The target is a Lon proteolytic domain-containing protein from Eubacteriales.

Target sequence: MIGVYKIETEVVTGSGKFERSGLGNSREAKENTLTAFNYFKANSRSISGSISTKTKDYLLYVQDIQGIGMTPELTLTAFIAMCSGAMGKPPQSQLVVLGSMSLGGTINKVEELANTLQVCFDAGAKKVLLPMASATDIATVPSELFAKFQMAFYQSPEDAVFKALGVE

Starting minibinder sequence: SLSPEERWYIHRVKQVLKQYVLAKFGKTRAEDLTDDELRETIAYARKFIPKWTDEQLTELVRQALALN

Computed backbone of the complex, before any changes:
Amino acid sequence: MIGVYKIETEVVTGSGKFERSGLGNSREAKENTLTAFNYFKANSRSISGSISTKTKDYLLYVQDIQGIGMTPELTLTAFIAMCSGAMGKPPQSQLVVLGSMSLGGTINKVEELANTLQVCFDAGAKKVLLPMASATDIATVPSELFAKFQMAFYQSPEDAVFKALGVE
Amino acid sequence: SLSPEERWYIHRVKQVLKQYVLAKFGKTRAEDLTDDELRETIAYARKFIPKWTDEQLTELVRQALALN
Repeated sequence: MIGVYKIETEVVTGSGKFERSGLGNSREAKENTLTAFNYFKANSRSISGSISTKTKDYLLYVQDIQGIGMTPELTLTAFIAMCSGAMGKPPQSQLVVLGSMSLGGTINKVEELANTLQVCFDAGAKKVLLPMASATDIATVPSELFAKFQMAFYQSPEDAVFKALGVE
Repeated sequence: SLSPEERWYIHRVKQVLKQYVLAKFGKTRAEDLTDDELRETIAYARKFIPKWTDEQLTELVRQALALN
């Protein structure tokens, strides 16, 4: 099952609290978003020295845009949303970020790439960030769909943040 | 001659080929590819542009690996 999600982060003065909404009863989504926050706390200095994880609270909002259910693949997108909120820099418009992120930041290639891109295009995406490893699967994508996306590739969660936010 | 749409498509194919070589072979420069690696890369490129000659696809691969 392939779904499209919008993730937003509000950052307010506080004591390092992390709050989440829009996850329903999904244990996997709760684990993924917590993993994202823990990764963010451990690695935020590599993104920007201005990020504070101790004097700010992070409020994560998740919306299932198509209403078709949940996916466990929220970790990377949540990490990007936290960085976006902390830096005050919105992601590029009409952008989808694909790929999964494990504990410790390992990036896994996109499963069912052609089908996933079609779902994203139908939801209004025009730009996509893909794991580098997914470059070997691009030939499976119908040429007319391939031609409709602006594509870029990332090697790490940090790289994905910089490319999603249009920095560096 | 190539239409603007065809030039755009070729540009996107180059971007994919650069990442394919890096992902599959761990390499960024055309001169570092073995003959077998180049042949494999050309075969992948042909999936996007079936009608080009091996010579044209080889040049496309070189151009792709010269991108920043």

All structures and binding outcomes here are computer predictions, and none has been measured.

Problem: What happens with lysine in place of Val16, on the binder's first helix?

Solution: The mutant is far less likely to bind, by the model. Valine rests against the target's Ile138 and Phe146, whereas lysine yields no reliable complex. Burying a charge in this hydrophobic patch is probably too costly.

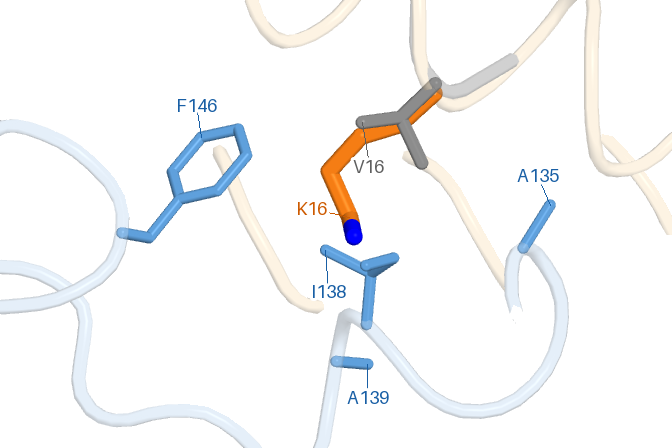
Lysine (orange) in place of Val16 (gray), overlaid on the parent pose, with target Ile138 and Phe146 in blue. Dashes in these pictures mark polar contacts in a single prediction; the text counts only contacts that most of the models share.

Problem: How does the opposite charge fare, with glutamate in place of Val16?

Solution: It also ranks far worse, and the model cannot place the binder with confidence. Both charges fail, suggesting that this position needs a nonpolar side chain.

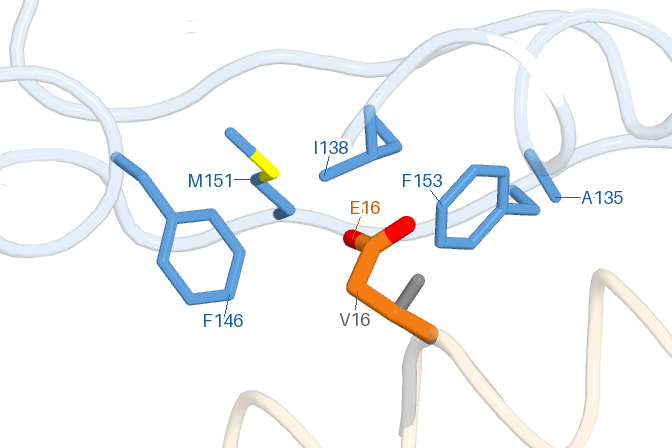
Glutamate in place of Val16, overlaid on the parent pose near target Ile138 and Phe146.

Problem: On the second helix, what does aspartate in place of Phe48 do?

Solution: The mutation is predicted to be severely damaging. Phenylalanine covers target Ile138, Ala139 and Phe146. No convincing complex emerges with aspartate, which is presumably too small and polar to cover them.

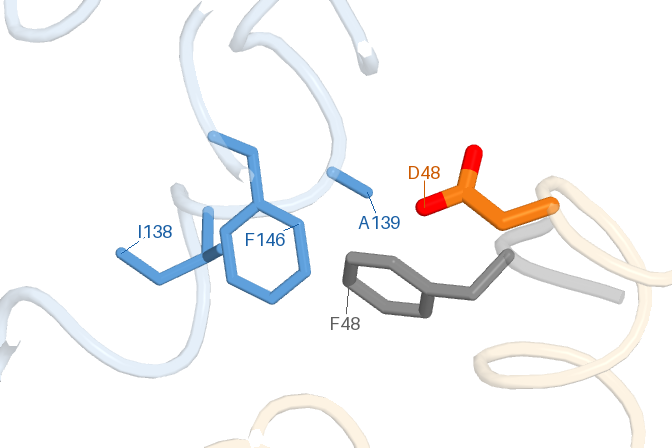
Aspartate in place of Phe48, overlaid on the parent pose near target Ile138, Ala139 and Phe146.

Problem: What about isoleucine in place of Arg12, on the first helix?

Solution: Predicted affinity is much lower. Arginine lies against target Phe146 and hydrogen-bonds to the backbone of target Phe149. Isoleucine's side chain cannot form that bond, which may be why the binder's placement becomes uncertain.

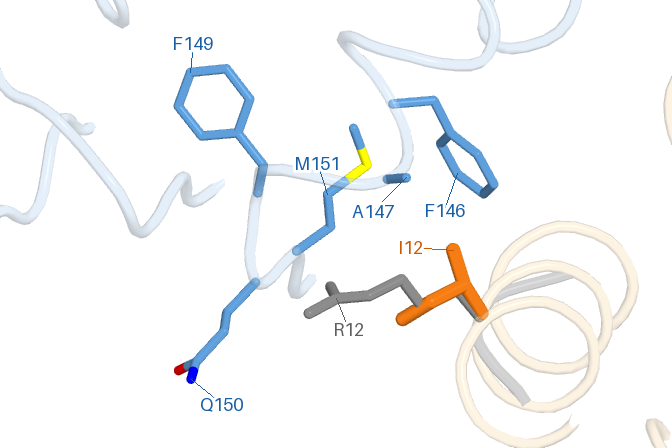
Isoleucine in place of Arg12, overlaid on the parent pose near target Phe146 and Phe149.

Problem: And glutamine in place of Arg12?

Solution: This mutant ranks better and becomes the parent sequence. Glutamine keeps both of arginine's contacts, while binder Trp8 gains a hydrogen bond to the target's Ala147 backbone and contact with its Gln150. The shorter, neutral side chain may let the helix settle closer.

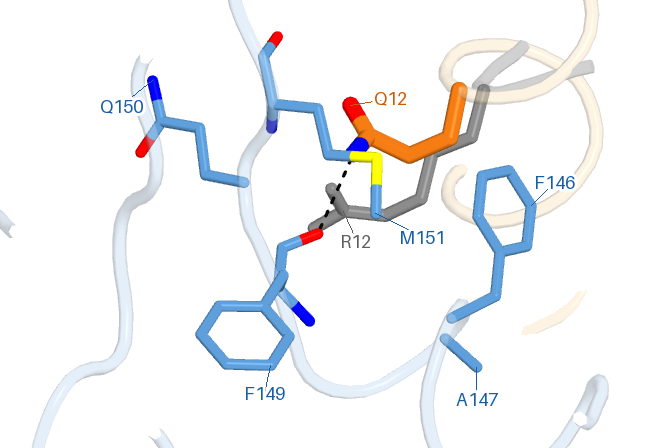
Glutamine in place of Arg12, beside target Phe146, Ala147, Phe149 and Gln150.

Problem: What follows from histidine in place of Lys47, on the second helix?

Solution: Predicted affinity is lower. Histidine retains lysine's contact with target Ala139 and adds hydrogen bonds to the target backbone at Ala139 and Val141, but binder Trp8 loses its bond to target Ala147. These contacts do not clearly explain the decline.

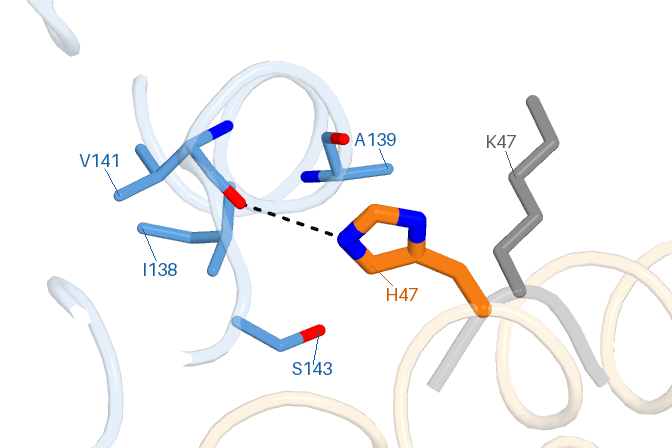
Histidine in place of Lys47, beside target Ala139 and Val141.

Problem: How does the binder respond to glutamine in place of Phe48?

Solution: It ranks far worse, with no dependable bound arrangement. Since glutamine is neutral, losing the ring against target Ile138 and Phe146 appears harmful even without aspartate's charge.

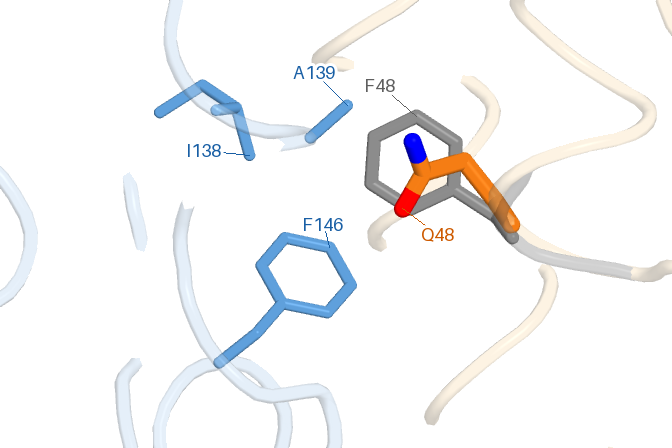
Glutamine in place of Phe48, overlaid on the parent pose near target Ile138 and Phe146.

Problem: What is the effect of histidine in place of Gln12?

Solution: By the model, binding is much less likely. Histidine still touches target Phe146 but loses the backbone bond to target Phe149, and binder Trp8 trades packing against target Gln150 for Ala147. A rigid ring probably cannot aim its donor as glutamine does.

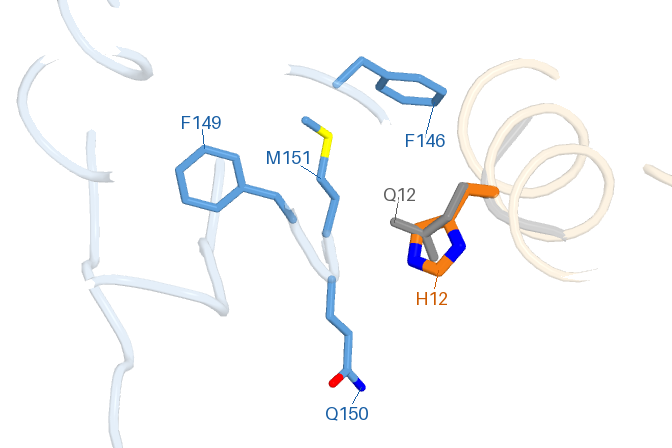
Histidine in place of Gln12, beside target Phe146 and Phe149.

Problem: Farther along the first helix, what does aspartate in place of Leu22 do?

Solution: The mutant ranks worse. Both residues touch target Met132, so the contacts alone give no reason. A charge on so short a side chain may suit methionine poorly, and aspartate also tends to weaken helices.

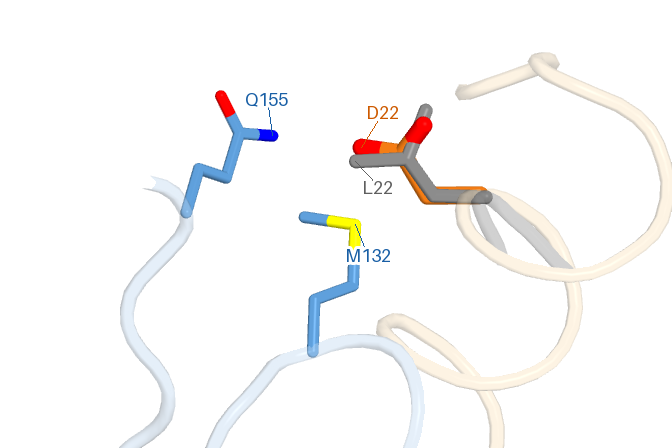
Aspartate in place of Leu22, beside target Met132 and Gln155.

Problem: What happens with serine in place of Gln19, also on the first helix?

Solution: The mutation is predicted to be tolerated, with no clear change, so the parent sequence stays. Serine meets target Phe153 as glutamine does, suggesting that the long amide is dispensable.

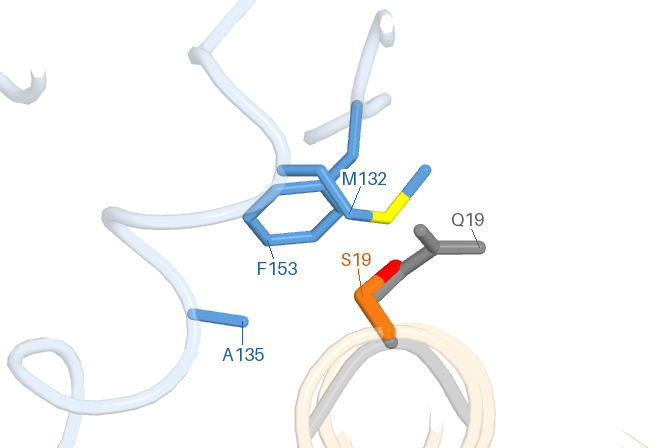
Serine in place of Gln19, beside target Met132 and Phe153.

Problem: Phenylalanine in place of Tyr44 removes a hydroxyl from the second helix. What is the result?

Solution: Predicted affinity is far lower. Tyrosine hydrogen-bonds to the target backbone at Ala135, Thr136, Ile138 and Ala139, whereas phenylalanine only rests against the last two. The binder shifts, gaining some contacts elsewhere but losing those of its Trp8 and Tyr9. The hydroxyl seems to anchor the whole arrangement.

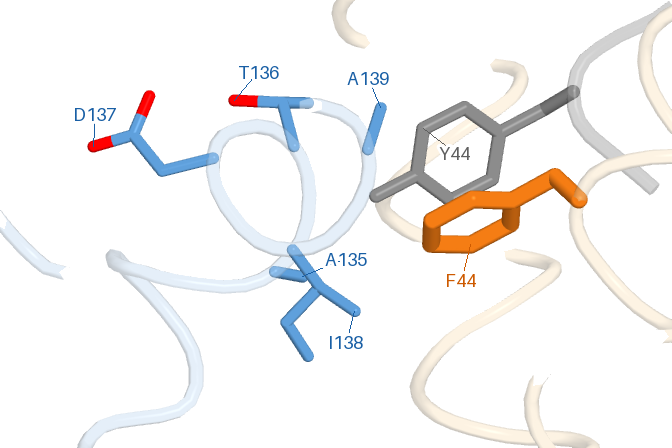
Phenylalanine in place of Tyr44, beside target residues Ala135 to Ala139.

Problem: How does alanine in place of Gln19 compare with the parent sequence?

Solution: It is predicted to be advantageous and is carried forward. Alanine keeps the contact with target Phe153, while binder Gln12 moves its backbone bond from target Phe149 to Met151. Alanine is less polar than serine and favors helices more, which may explain their different results.

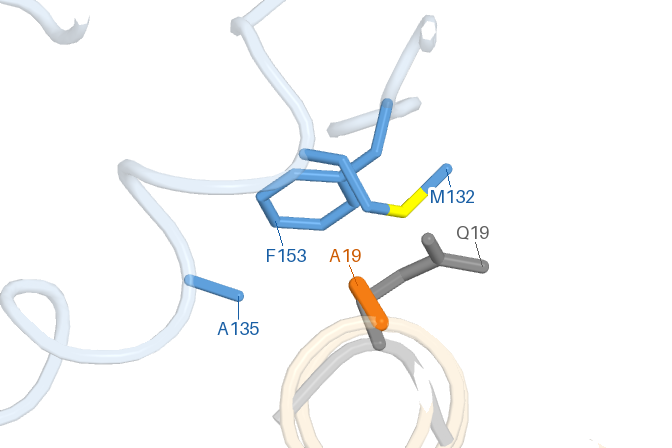
Alanine in place of Gln19, beside target Met132, Ala135 and Phe153.

Problem: What about glutamate in place of Leu22?

Solution: The mutant ranks about the same and is not kept. Leucine now touches target Met132 and Gln155, and glutamate retains only Met132. Being longer than aspartate, it may offer methionine its carbon chain while holding the charge away.

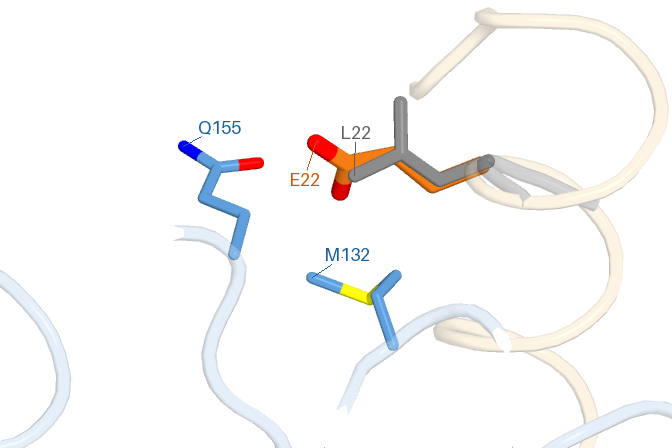
Glutamate in place of Leu22, beside target Met132 and Gln155.

Problem: Early in the first helix, what does isoleucine in place of Trp8 do?

Solution: Predicted affinity is essentially unchanged, and tryptophan stays. Its contacts with target Ala147 and Gln150 vanish, and isoleucine finds no lasting partner. Binder Gln12 may compensate, as it adds backbone bonds to target Phe146 and Phe149 and leans against target Met151.

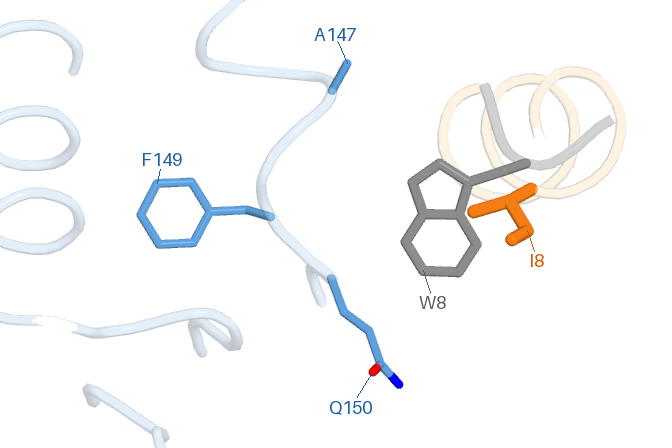
Isoleucine in place of Trp8, beside target Ala147, Phe149 and Gln150.

Problem: How does leucine in place of Tyr20, on the same helix, fare?

Solution: The mutant is less likely to bind, by the model. Leucine keeps tyrosine's contact with target Thr136 and adds target Ala135, while binder Lys24 also reaches that threonine. The added contacts leave the drop unexplained, though a broad ring may cover this surface better.

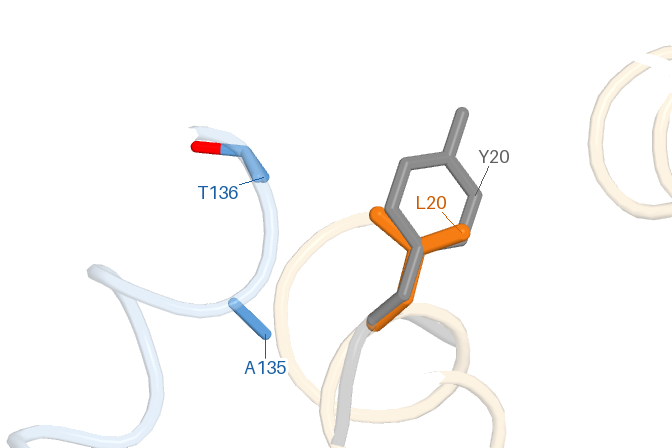
Leucine in place of Tyr20, beside target Ala135 and Thr136.

Problem: Tyrosine in place of Phe48 adds a hydroxyl. What follows?

Solution: The mutation is predicted to be strongly damaging. The ring still meets target Ile138 and Phe146, and new hydrogen bonds reach the target backbone at Ile138 and Ala139. However, binder Tyr44 loses its hold on target Thr136, so the two tyrosines may compete for one stretch of backbone.

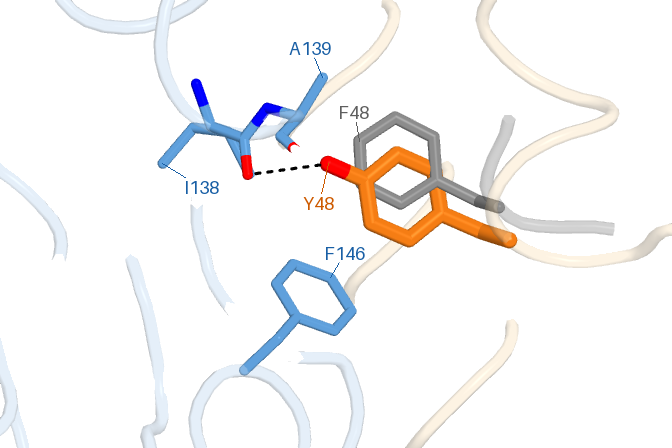
Tyrosine in place of Phe48, beside target Ile138, Ala139 and Phe146.

Problem: What is the effect of leucine in place of Ala19?

Solution: It ranks far worse. Leucine reaches beyond target Phe153 to Met132 and Ala135, but binder Ala23 loses contact with that methionine. The branched bulk probably wedges the surfaces apart.

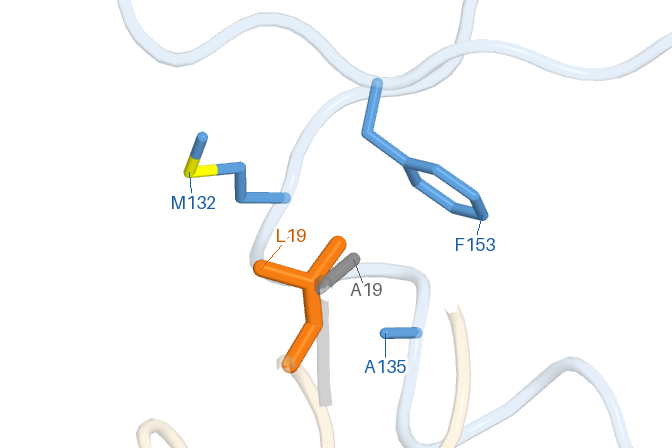
Leucine in place of Ala19, beside target Met132, Ala135 and Phe153.

Problem: In the current parent sequence, what does isoleucine in place of Gln12 do?

Solution: Predicted affinity is lower. Isoleucine touches target Phe146 but gives up the backbone bond to target Met151, and binder Val13 and Val16 both lose contact with that phenylalanine. This again points to a need for hydrogen bonding here.

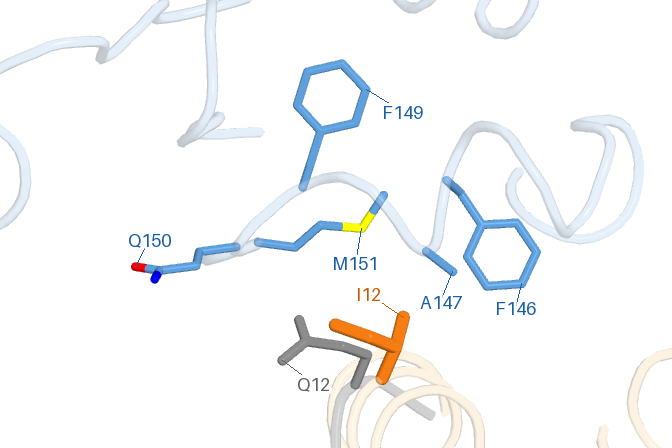
Isoleucine in place of Gln12, beside target Phe146 and Met151.

Problem: What happens with isoleucine in place of Gln15, midway along the first helix?

Solution: The mutant is more likely to bind, by the model, and becomes the parent sequence. Glutamine only grazes target Met151 and Phe153, whereas isoleucine sits against the phenylalanine ring, probably extending the hydrophobic interface.

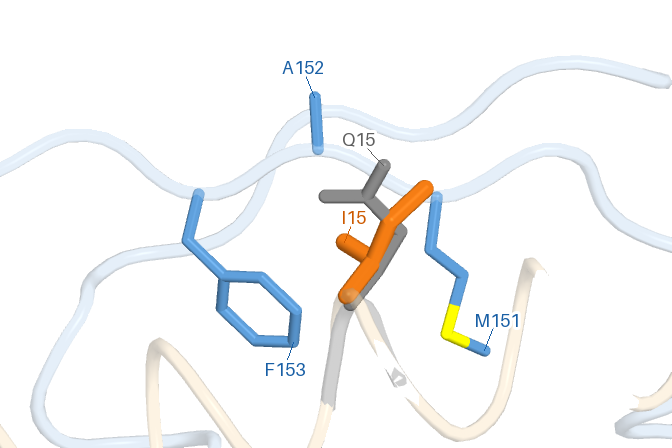
Isoleucine in place of Gln15, beside target Met151 and Phe153.

The best design overall carries Gln12, Ile15 and Ala19. It ranks far better than the start, and its interface is predicted with confidence.

Final sequence: SLSPEERWYIHQVKIVLKAYVLAKFGKTRAEDLTDDELRETIAYARKFIPKWTDEQLTELVRQALALN

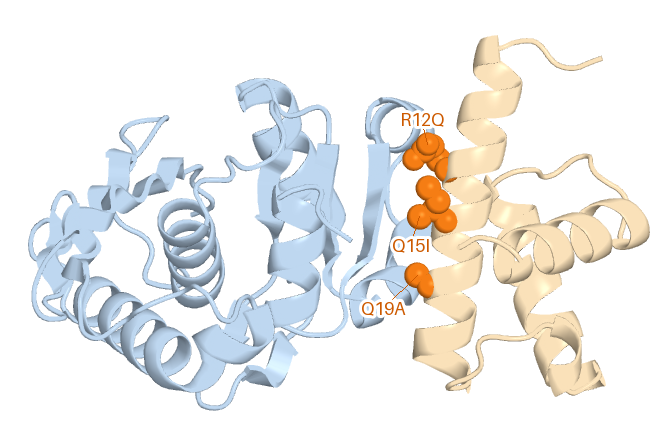
The final complex, with the target pale blue, the binder pale orange and side chains that differ from the start as orange spheres.

The predictions favor a binder that covers target Ile138 and Phe146 with nonpolar side chains, here Val16 and Phe48, and meets target Phe153 with a hydrophobic Ile15 and a small Ala19. They also favor hydrogen bonds to the target backbone from the hydroxyl of binder Tyr44 and the amide of binder Gln12. Elsewhere on the binder, Tyr20 is preferred to leucine and Lys47 to histidine, while position 8 tolerates isoleucine and position 22 tolerates glutamate.

They argue against charge at binder position 16, polar groups at 48, leucine's bulk at 19, aspartate at 22, and any side chain at 12 or 44 that gives up bonding to the target backbone.